Changing an antibody Fv against ribosomal protein uL18

The target is large ribosomal subunit protein uL18 from a Marinimicrobia bacterium, possibly a single domain of it: MSVITKRNQWKNKQSRIAYKINKKLKCPKIIVFRSNKNISVQLIDNVTNSTICSSSSLDKSIAKEIAKSKNKIDKSNIVANDLSKKLKTKKIDQVVFDRSGYRFHGRVKAIADTLRDNGIKI

The starting heavy (HC) and light (LC) variable domains are: VH: EVQLVESGGGLVQPGGSLRLSCAASGFSIDESAFHWVRQAPGKGLEWVGALFKFFPPAYNSNLKSRFTISRDTSKNTVYLQMNSLRAEDTAVYYCARRQIGVGYRPADYWGQGTLVTVSS VL: DIQMTQSPSSLSASVGDRVTITCRASESIFDDLSWYQQKPGKAPKLLIYNADSLQSGVPSRFSGSGSGTDFTLTISSLQPEDFATYYCKQDESTALTFGQGTKVEIK

In silico complex, binder last:
């Protein structure tokens, strides 16, 4: 067995390990922005920190549904449904949320629950 | 008022097929995720599968080759198609939904169930 | 799939007793756990959601606690109408899973 052959076997193993690590790191992250009357969500590529897609209660495309909303939780569900449509178009079926108890209730939990009910893994 | 009514159960021979229906009223089936759950006589509850608004259905891995979940929006009805039925599929089949839009997941609505008996 | 293990599988108790039922998840489900009551011939009825939140119309003698992997349903003073089978259900993943059930019999 030549030195080149041993080096190639080692590089193939390292490439397989790096592929698995990069695959986990590519799971996009949901960031939620809240104000008294509005809610927005962004899906962020964990590798590039760029926005993949977003939805907001201020978006014109869902303004009709937002105008009919009954409360802040209902607005959150409308925004989450809109994000789910964009995720389907981009074929993204898994996202990551911050699950700390301090921030994982109310409107943030409503967004997460709606995404799960739409079939997105969290 | 929200209601779910299962139907289509009955006696079927092993190897046969049966299609169950879950008729919804008081809301549109396009607004909710739906679950099929079964219970064999004297046994516990077993998840069969789920139908989602945007993504493909999910199934119990032991059943996915034989069971298919679908919907007909014009009839406001969810279906469970069961093929290659076996004696162990004998159960009461329930349809259940989670309420979307109220901020908690487990405002579950359950139907009364429909009995499927697989026997010679 | 997430496995849910309930204990005990059955118990007998007198009216007025404090009854405790436990449920363990094979991995963390945070607080995404529900408790159901089922009487013979009826569909399951939701009692507790999000581990410790009481569903509307459920008597206050029912309470839930726990997070992560270990959860408890408590009936503080058992009533005759509480004869039933109780199930936990995880709500964390798409593949919903139930505990095997706990049958509560009134002496």
């Amino acid at each position: 067995m030549s030195v080149i052959t041993k080096r190639n076997q080692w590089k193939n193993k390292q490439s397989r390990i790096a592929y698995k690590i990069n695959k986990k790191l590519k799971c996009p992250k949901i960031i939620v922005f809240r104000s008294n009357k509005n809610i927005s969500v962004q899906l962020i590529d964990n590798v590039t920190n760029s926005t993949i897609c977003s939805s907001s209660s201020l978006d014109k495309s869902i303004a009709k549904e937002i105008a009919k909303s009954k409360n802040k939780i209902d607005k959150s569900n409308i925004v989450a449904n809109d994000l789910s449509k964009k995720l389907k178009t981009k074929k993204i079926d898994q996202v990551v949320f911050d699950r700390s108890g301090y921030r994982f209730h109310g409107r943030v939990k409503a967004i997460a629950d709606t995404l799960r009910d739409n079939g997105i893994k969290i | 008022e929200v209601q779910l009514v299962e139907s289509g159960g009955g006696l079927v021979q092993p190897g046969g097929s049966l299609r169950l229906s879950c008729a919804a009223s008081g809301f549109s089936i396009d607004e909710s995720a739906f679950h099929w759950v079964r219970q064999a006589p004297g046994k516990g509850l077993e998840w069969v599968g789920a139908l989602f608004k945007f993504f493909p259905p999910a199934y119990n891995s032991n059943l996915k080759s034989r069971f298919t979940i679908s919907r007909d929006t014009s009839k406001n009805t969810v279906y469970l198609q069961m093929n290659s039925l076996r004696a162990e599929d004998t159960a009461v089949y329930y349809c259940a939904r989670r309420q979307i839009g109220v901020g908690y997941r487990p405002a579950d609505y359950w139907g009364q169930g429909t009995l499927v008996t697989v026997s010679s | 799939d997430i496995q849910m293990t309930q204990s005990p599988s059955s118990l007998s108790a007198s009216v007025g007793d404090r009854v405790t039922i436990t449920c363990r998840a094979s991995e963390s489900i945070f607080d995404d756990l529900s408790w159901y009551q089922q009487k013979p011939g009826k569909a399951p009825k939701l009692l507790i959601y999000n581990a410790d939140s009481l569903q509307s119309g459920v008597p206050s003698r029912f309470s839930g606690s726990g997070s992560g992997t270990d959860f408890t349903l408590t009936i503080s003073s058992l009533q005759p109408e509480d004869f039933a089978t109780y199930y936990c259900k995880q709500d964390e993943s798409t593949a919903l899973t139930f505990g095997q059930g706990t049958k509560v019999e009134i002496k």

Numbering is sequential along each chain, and residues without an HC or LC label belong to the target. All structures and binding outcomes here are computed, not measured.

The site spans two helices and nearby loops. In the starting model, HC F54 lies against S84, K85 and N118, while HC F55 reaches K88, I92, D93, G119 and I120 and forms a backbone hydrogen bond with N118. HC F52 covers D117, N118 and G119. LC F30 rests on R99, LC E92 pairs with that arginine, and LC D32 forms salt bridges with R99, K109 and R116. Each mutant is built on and compared with the best design so far, the incumbent.

Mutant 1. HC G103→F / LC D31→W / LC E92→D is predicted to bind much more weakly. HC G103 and LC D31 sit at the edge of the interface, near N77 and K109 respectively, and LC E92 pairs with R99. The new aromatic rings may crowd the site, or the shorter aspartate may fall short of R99, but the mutant yields no reliable pose to test either idea.

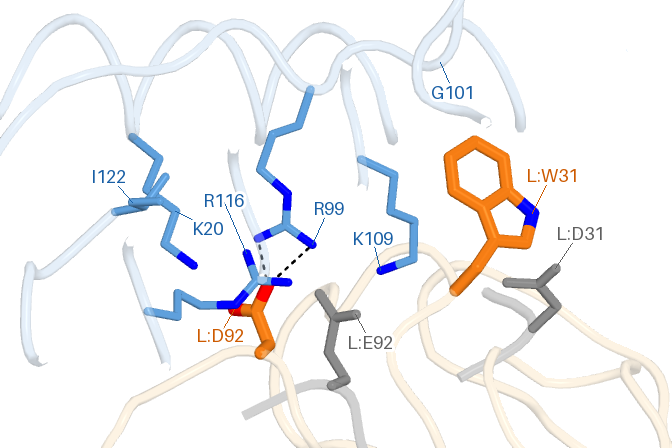
LC E92→D and LC D31→W near R99, K109 and R116, with old side chains gray, new ones orange and target residues blue. Dashes in these pictures mark polar contacts in a single prediction; the text follows the consensus of the predictions, so the two can differ.

Mutant 2. HC R105→F leaves predicted affinity about the same. Neither side chain makes lasting contact with the target, which probably explains why trading a charge for a ring in this part of CDR-H3 matters so little.

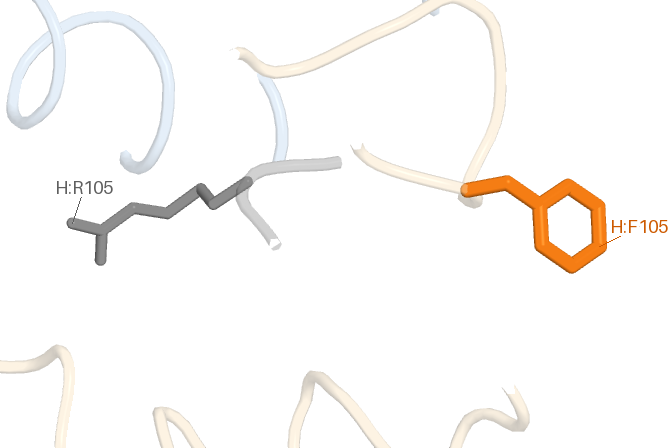
HC R105→F, with the old binder laid onto the new pose and no target residue close enough to draw.

Mutant 3. With HC F54→Y / HC R105→K / LC D32→G, the predicted effect is neutral. The tyrosine covers much the same helix surface as the phenylalanine, and HC 105 stays out of contact. Glycine gives up the salt bridges of LC D32, and the backbone hydrogen bonds from HC 54 to K88 and HC F55 to N118 also disappear. These interactions seem dispensable here, unless another change compensates.

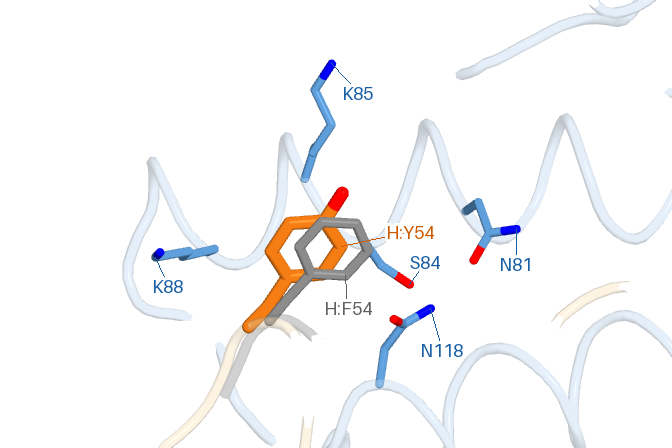
HC F54→Y beside S84, K85, K88 and N118.

Mutant 4. HC G101→A is predicted to bind about as tightly as the incumbent. The glycine backbone forms a hydrogen bond with N77, whereas alanine only grazes that residue, so this bond appears to contribute little.

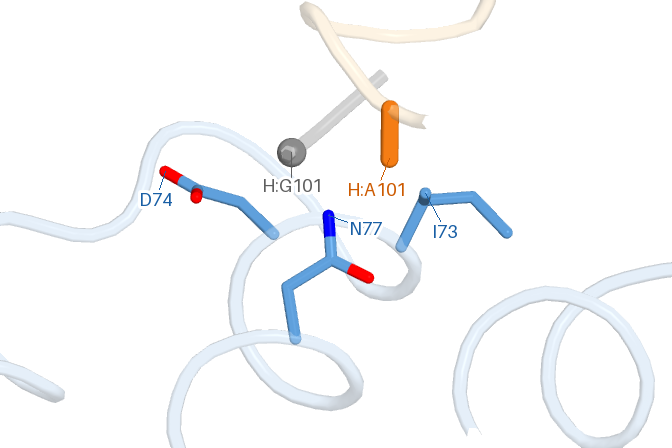
HC G101→A near I73, D74 and N77.

Mutant 5. For HC G103→I, predicted affinity is essentially unchanged. A faint contact with I73 and N77 gives way to an equally faint one with D113, and LC N50 gains a hydrogen bond to K109. The position evidently accepts a branched side chain without making much use of it.

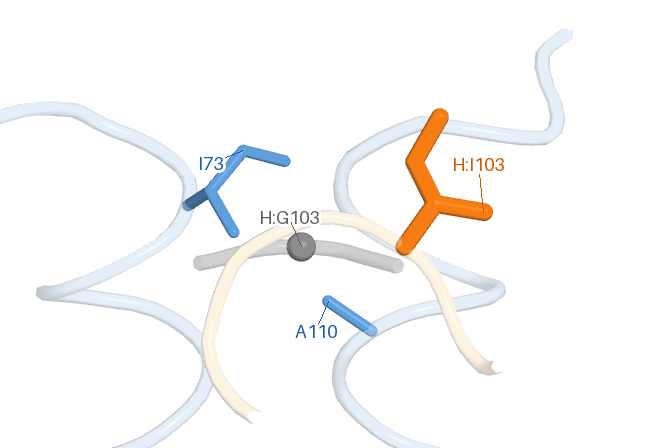
HC G103→I near I73 and A110.

Mutant 6. HC F52→L / HC R98→G is predicted to weaken binding sharply. Both original residues lie against D117, and the phenylalanine extends over N118 and G119. Shrinking both plausibly strips support from the end of this helix, although no dependable pose emerges and the changes cannot be separated.

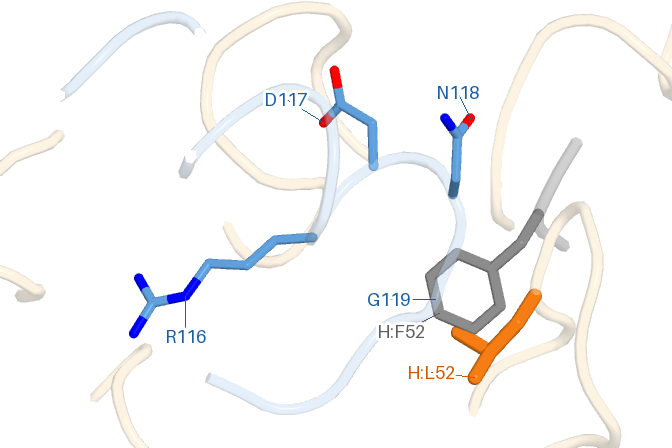
HC F52→L beside R116, D117, N118 and G119.

Mutant 7. HC V102→P / LC D91→Q is predicted to bind more tightly and becomes the incumbent. Both positions remain peripheral: HC 102 shifts from brushing N77 to brushing D74, and LC 91 stays at the fringe of R116. The gain in contact comes from HC Y104, which now lies against D113 and forms a hydrogen bond with it. Proline restricts the backbone and may help position CDR-H3, but neither change is tested alone.

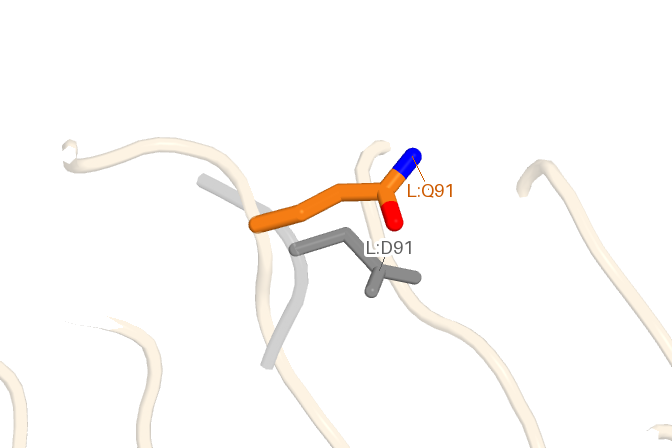
LC D91→Q, with no target residue close enough to draw.

Mutant 8. LC F30→Y has no appreciable predicted effect. Either ring rests on R99, a common arrangement for an aromatic residue and an arginine, and the added hydroxyl seems to bring nothing further.

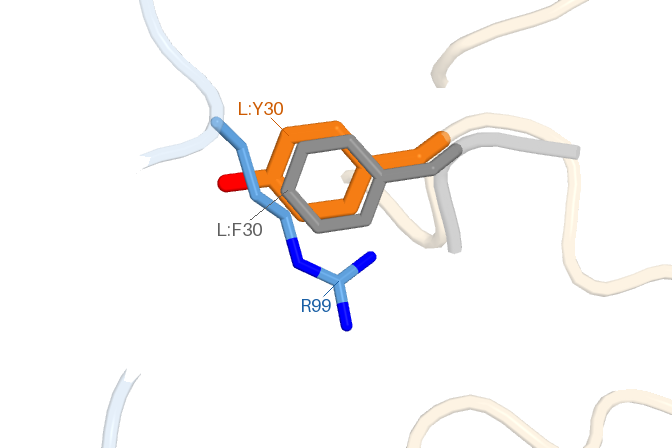
LC F30→Y next to R99.

Mutant 9. After LC D31→Q, predicted affinity holds about level. In the incumbent the aspartate forms a salt bridge with K109. Glutamine loses it, while LC N50 picks up a hydrogen bond to the same lysine. The new bond may compensate, or the salt bridge may be worth little, as is common at interface edges.

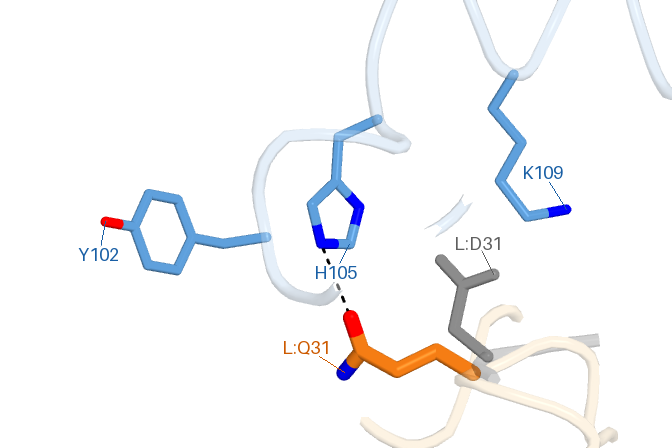
LC D31→Q near Y102, H105 and K109.

Mutant 10. With HC F52→S, predicted affinity decreases steeply. The phenylalanine covers N118 and G119, and without it the model finds no convincing pose. Glycine leaves the target backbone exposed for a flat ring to lie on, and a small polar serine probably cannot fill that role. This single change shows that the prediction depends heavily on HC 52.

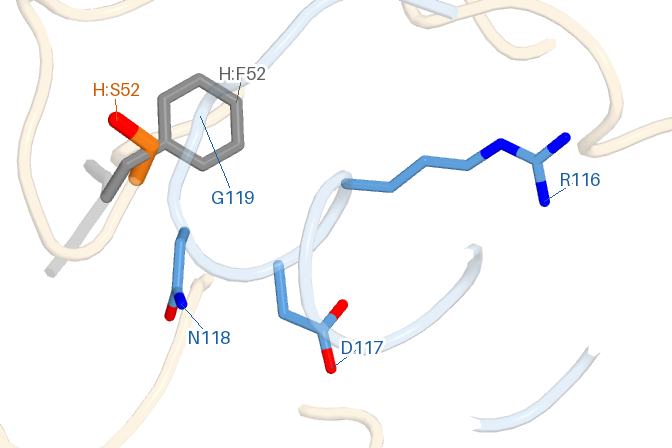
HC F52→S beside R116, D117, N118 and G119.

Mutant 11. The predicted effect of HC K53→H / HC F55→L is strongly negative. HC K53 only skims N81, D117 and N118, while HC F55 is nestled among L87, K88, I92, D93, G119 and I120. Histidine is shorter than lysine and mostly uncharged, and leucine is smaller than phenylalanine. Without a trustworthy pose, the loss cannot be assigned to either.

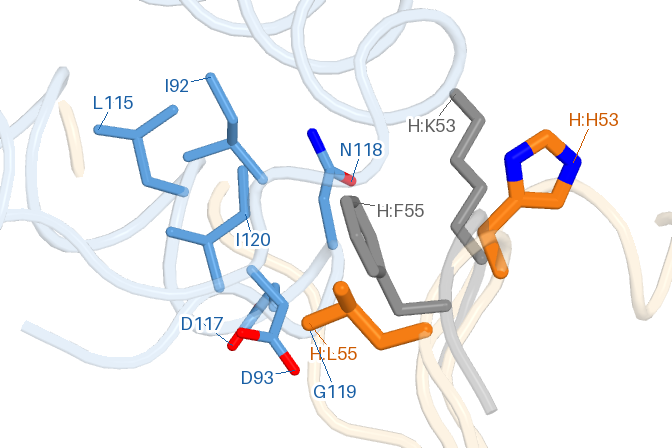
HC F55→L and HC K53→H laid onto the earlier design's pose, near I92, D93, D117, N118, G119 and I120.

Mutant 12. HC F54→I is predicted to strengthen binding and is carried forward. Isoleucine keeps the contacts with S84 and N118 and the backbone hydrogen bonds to K88 and N118, while its packing shifts from K85 to K88. Next door, HC K53 gains a backbone hydrogen bond with D117, and HC F55 settles against N118. The compact, branched side chain may let CDR-H2 sit closer, apparently outweighing the loss of the contacts between HC Y104 and D113.

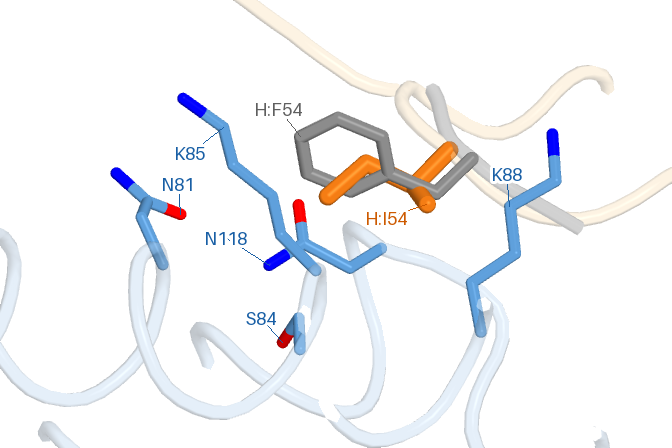
HC F54→I beside S84, K85, K88 and N118.

Mutant 13. With HC F55→L / HC Q99→P / LC D32→Y, predicted affinity increases, and this design becomes the incumbent. Leucine no longer reaches L87 or I92 but keeps the remaining contacts, including the backbone bond with N118. HC 99 stays off the target, so any effect of the proline is probably on loop shape. LC Y32 replaces salt bridges to K109 and R116 with a hydrogen bond to D113.

Around D117, HC K53 trades its backbone bond for a salt bridge and HC R98 gains a hydrogen bond to the backbone, while HC A33 and HC F52 lose contact. No single change can take the credit. Leucine at HC 55 is acceptable here, which casts suspicion on the histidine in mutant 11, though the backgrounds differ.

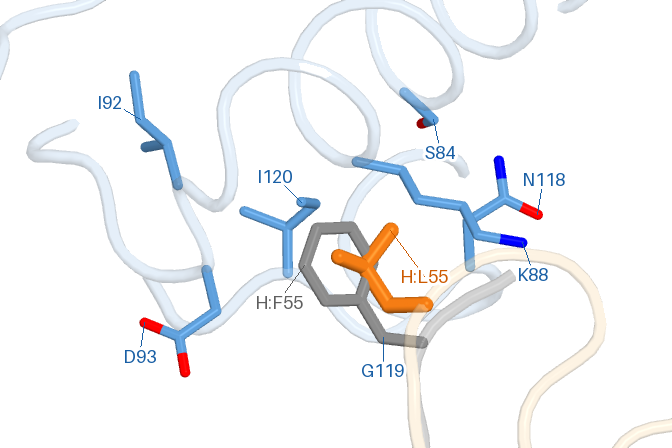
HC F55→L among K88, I92, D93, N118, G119 and I120.

Mutant 14. HC F52→Y / HC Y104→S is predicted to bind far more weakly. Tyrosine at HC 52 still covers N118 and G119. Serine at HC 104 keeps contact with D113 but loses R116, and HC R98 loses its bond to the D117 backbone. Removing the ring from R116 is a plausible cause, although the extra hydroxyl at HC 52 may also fit poorly.

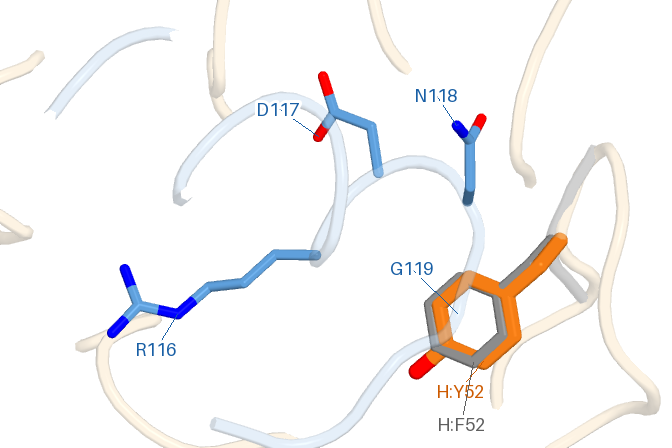
HC F52→Y beside R116, D117, N118 and G119.

Mutant 15. For HC F52→I / HC L55→V, the predicted effect is heavily negative. Both smaller side chains retain only G119, and HC 55 loses its backbone bond with N118. HC I54 also leaves S84 and K85, and HC K53 swaps its D117 salt bridge for a hydrogen bond to N118. CDR-H2 seems to loosen as a whole, and new light-chain contacts with F104 and K109 do not make up for it.

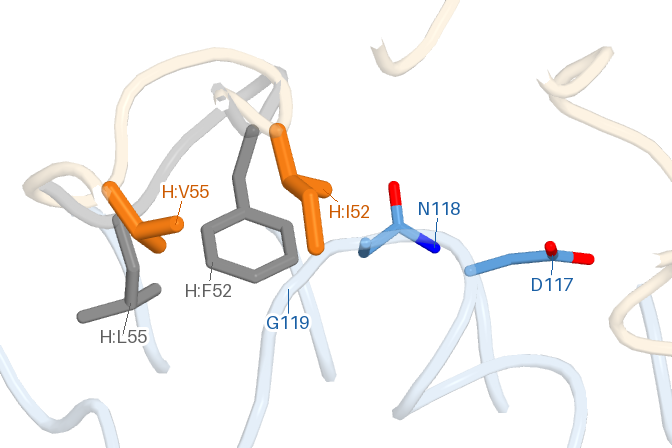
HC L55→V and HC F52→I near D117, N118 and G119, with the old binder laid onto the new pose.

Mutant 16. HC L55→G / LC F30→Y is predicted to weaken binding greatly. Glycine keeps only a trace of contact with K88, and the salt bridges from HC K53 to D117 and LC E92 to R99 vanish. New hydrogen bonds, including one from LC Y30 to R99, do not compensate. Since the same tyrosine change is neutral in mutant 8, the missing leucine is the likelier cause.

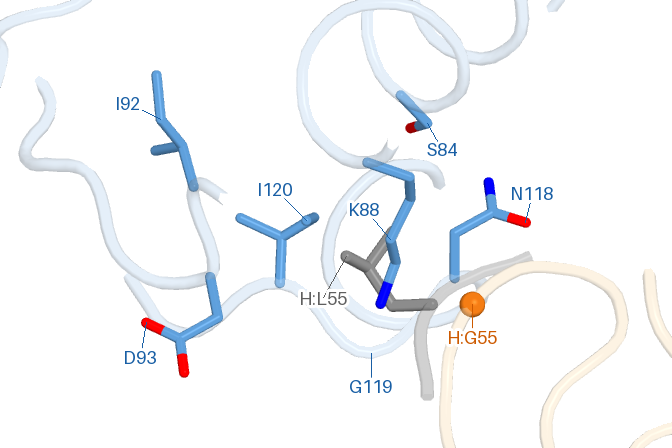
HC L55→G near K88, I92, D93, N118, G119 and I120.

The best design overall is mutant 13, which carries HC F54→I / HC F55→L / HC Q99→P / HC V102→P / LC D32→Y / LC D91→Q. It has a confidently modelled interface and is predicted to bind much more tightly than the starting Fv.

Its sequences are: VH: EVQLVESGGGLVQPGGSLRLSCAASGFSIDESAFHWVRQAPGKGLEWVGALFKILPPAYNSNLKSRFTISRDTSKNTVYLQMNSLRAEDTAVYYCARRPIGPGYRPADYWGQGTLVTVSS VL: DIQMTQSPSSLSASVGDRVTITCRASESIFDYLSWYQQKPGKAPKLLIYNADSLQSGVPSRFSGSGSGTDFTLTISSLQPEDFATYYCKQQESTALTFGQGTKVEIK

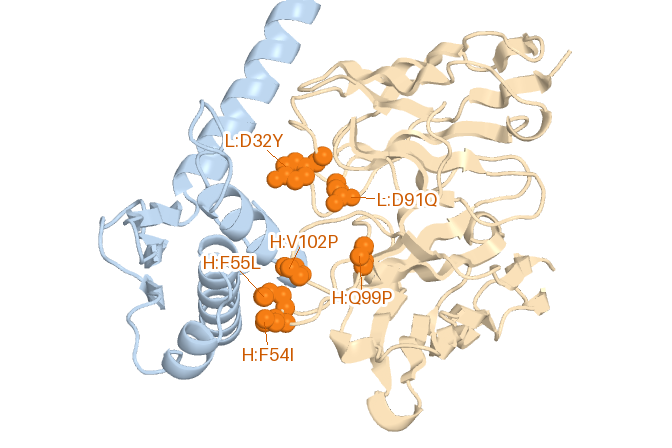
The final complex, with the target pale blue, the binder pale orange and side chains that differ from the start as orange spheres.

Against this target, the predictions favor a close fit of CDR-H2 around D117 to I120 and the neighboring helix. That means phenylalanine at HC 52 over N118 and G119, isoleucine rather than an aromatic ring at HC 54, and a substantial hydrophobic residue, leucine or phenylalanine, at HC 55. In the best model, positively charged HC K53 and HC R98 meet D117, HC Y104 covers D113 and R116, and LC Y32 bonds to D113. LC E92 pairs with R99 and R116, an aromatic LC 30 rests on R99, and LC E27 reaches K20. The CDR-H3 prolines accompany predicted gains, though only in combination with other changes.

The main things to avoid are small side chains at HC 52 and HC 55, and possibly loss of the ring at HC 104. The changes tried singly at HC 101, HC 103, HC 105, LC 30 and LC 31 make little predicted difference, and extra polar contacts elsewhere do not rescue designs that lose their CDR-H2 packing.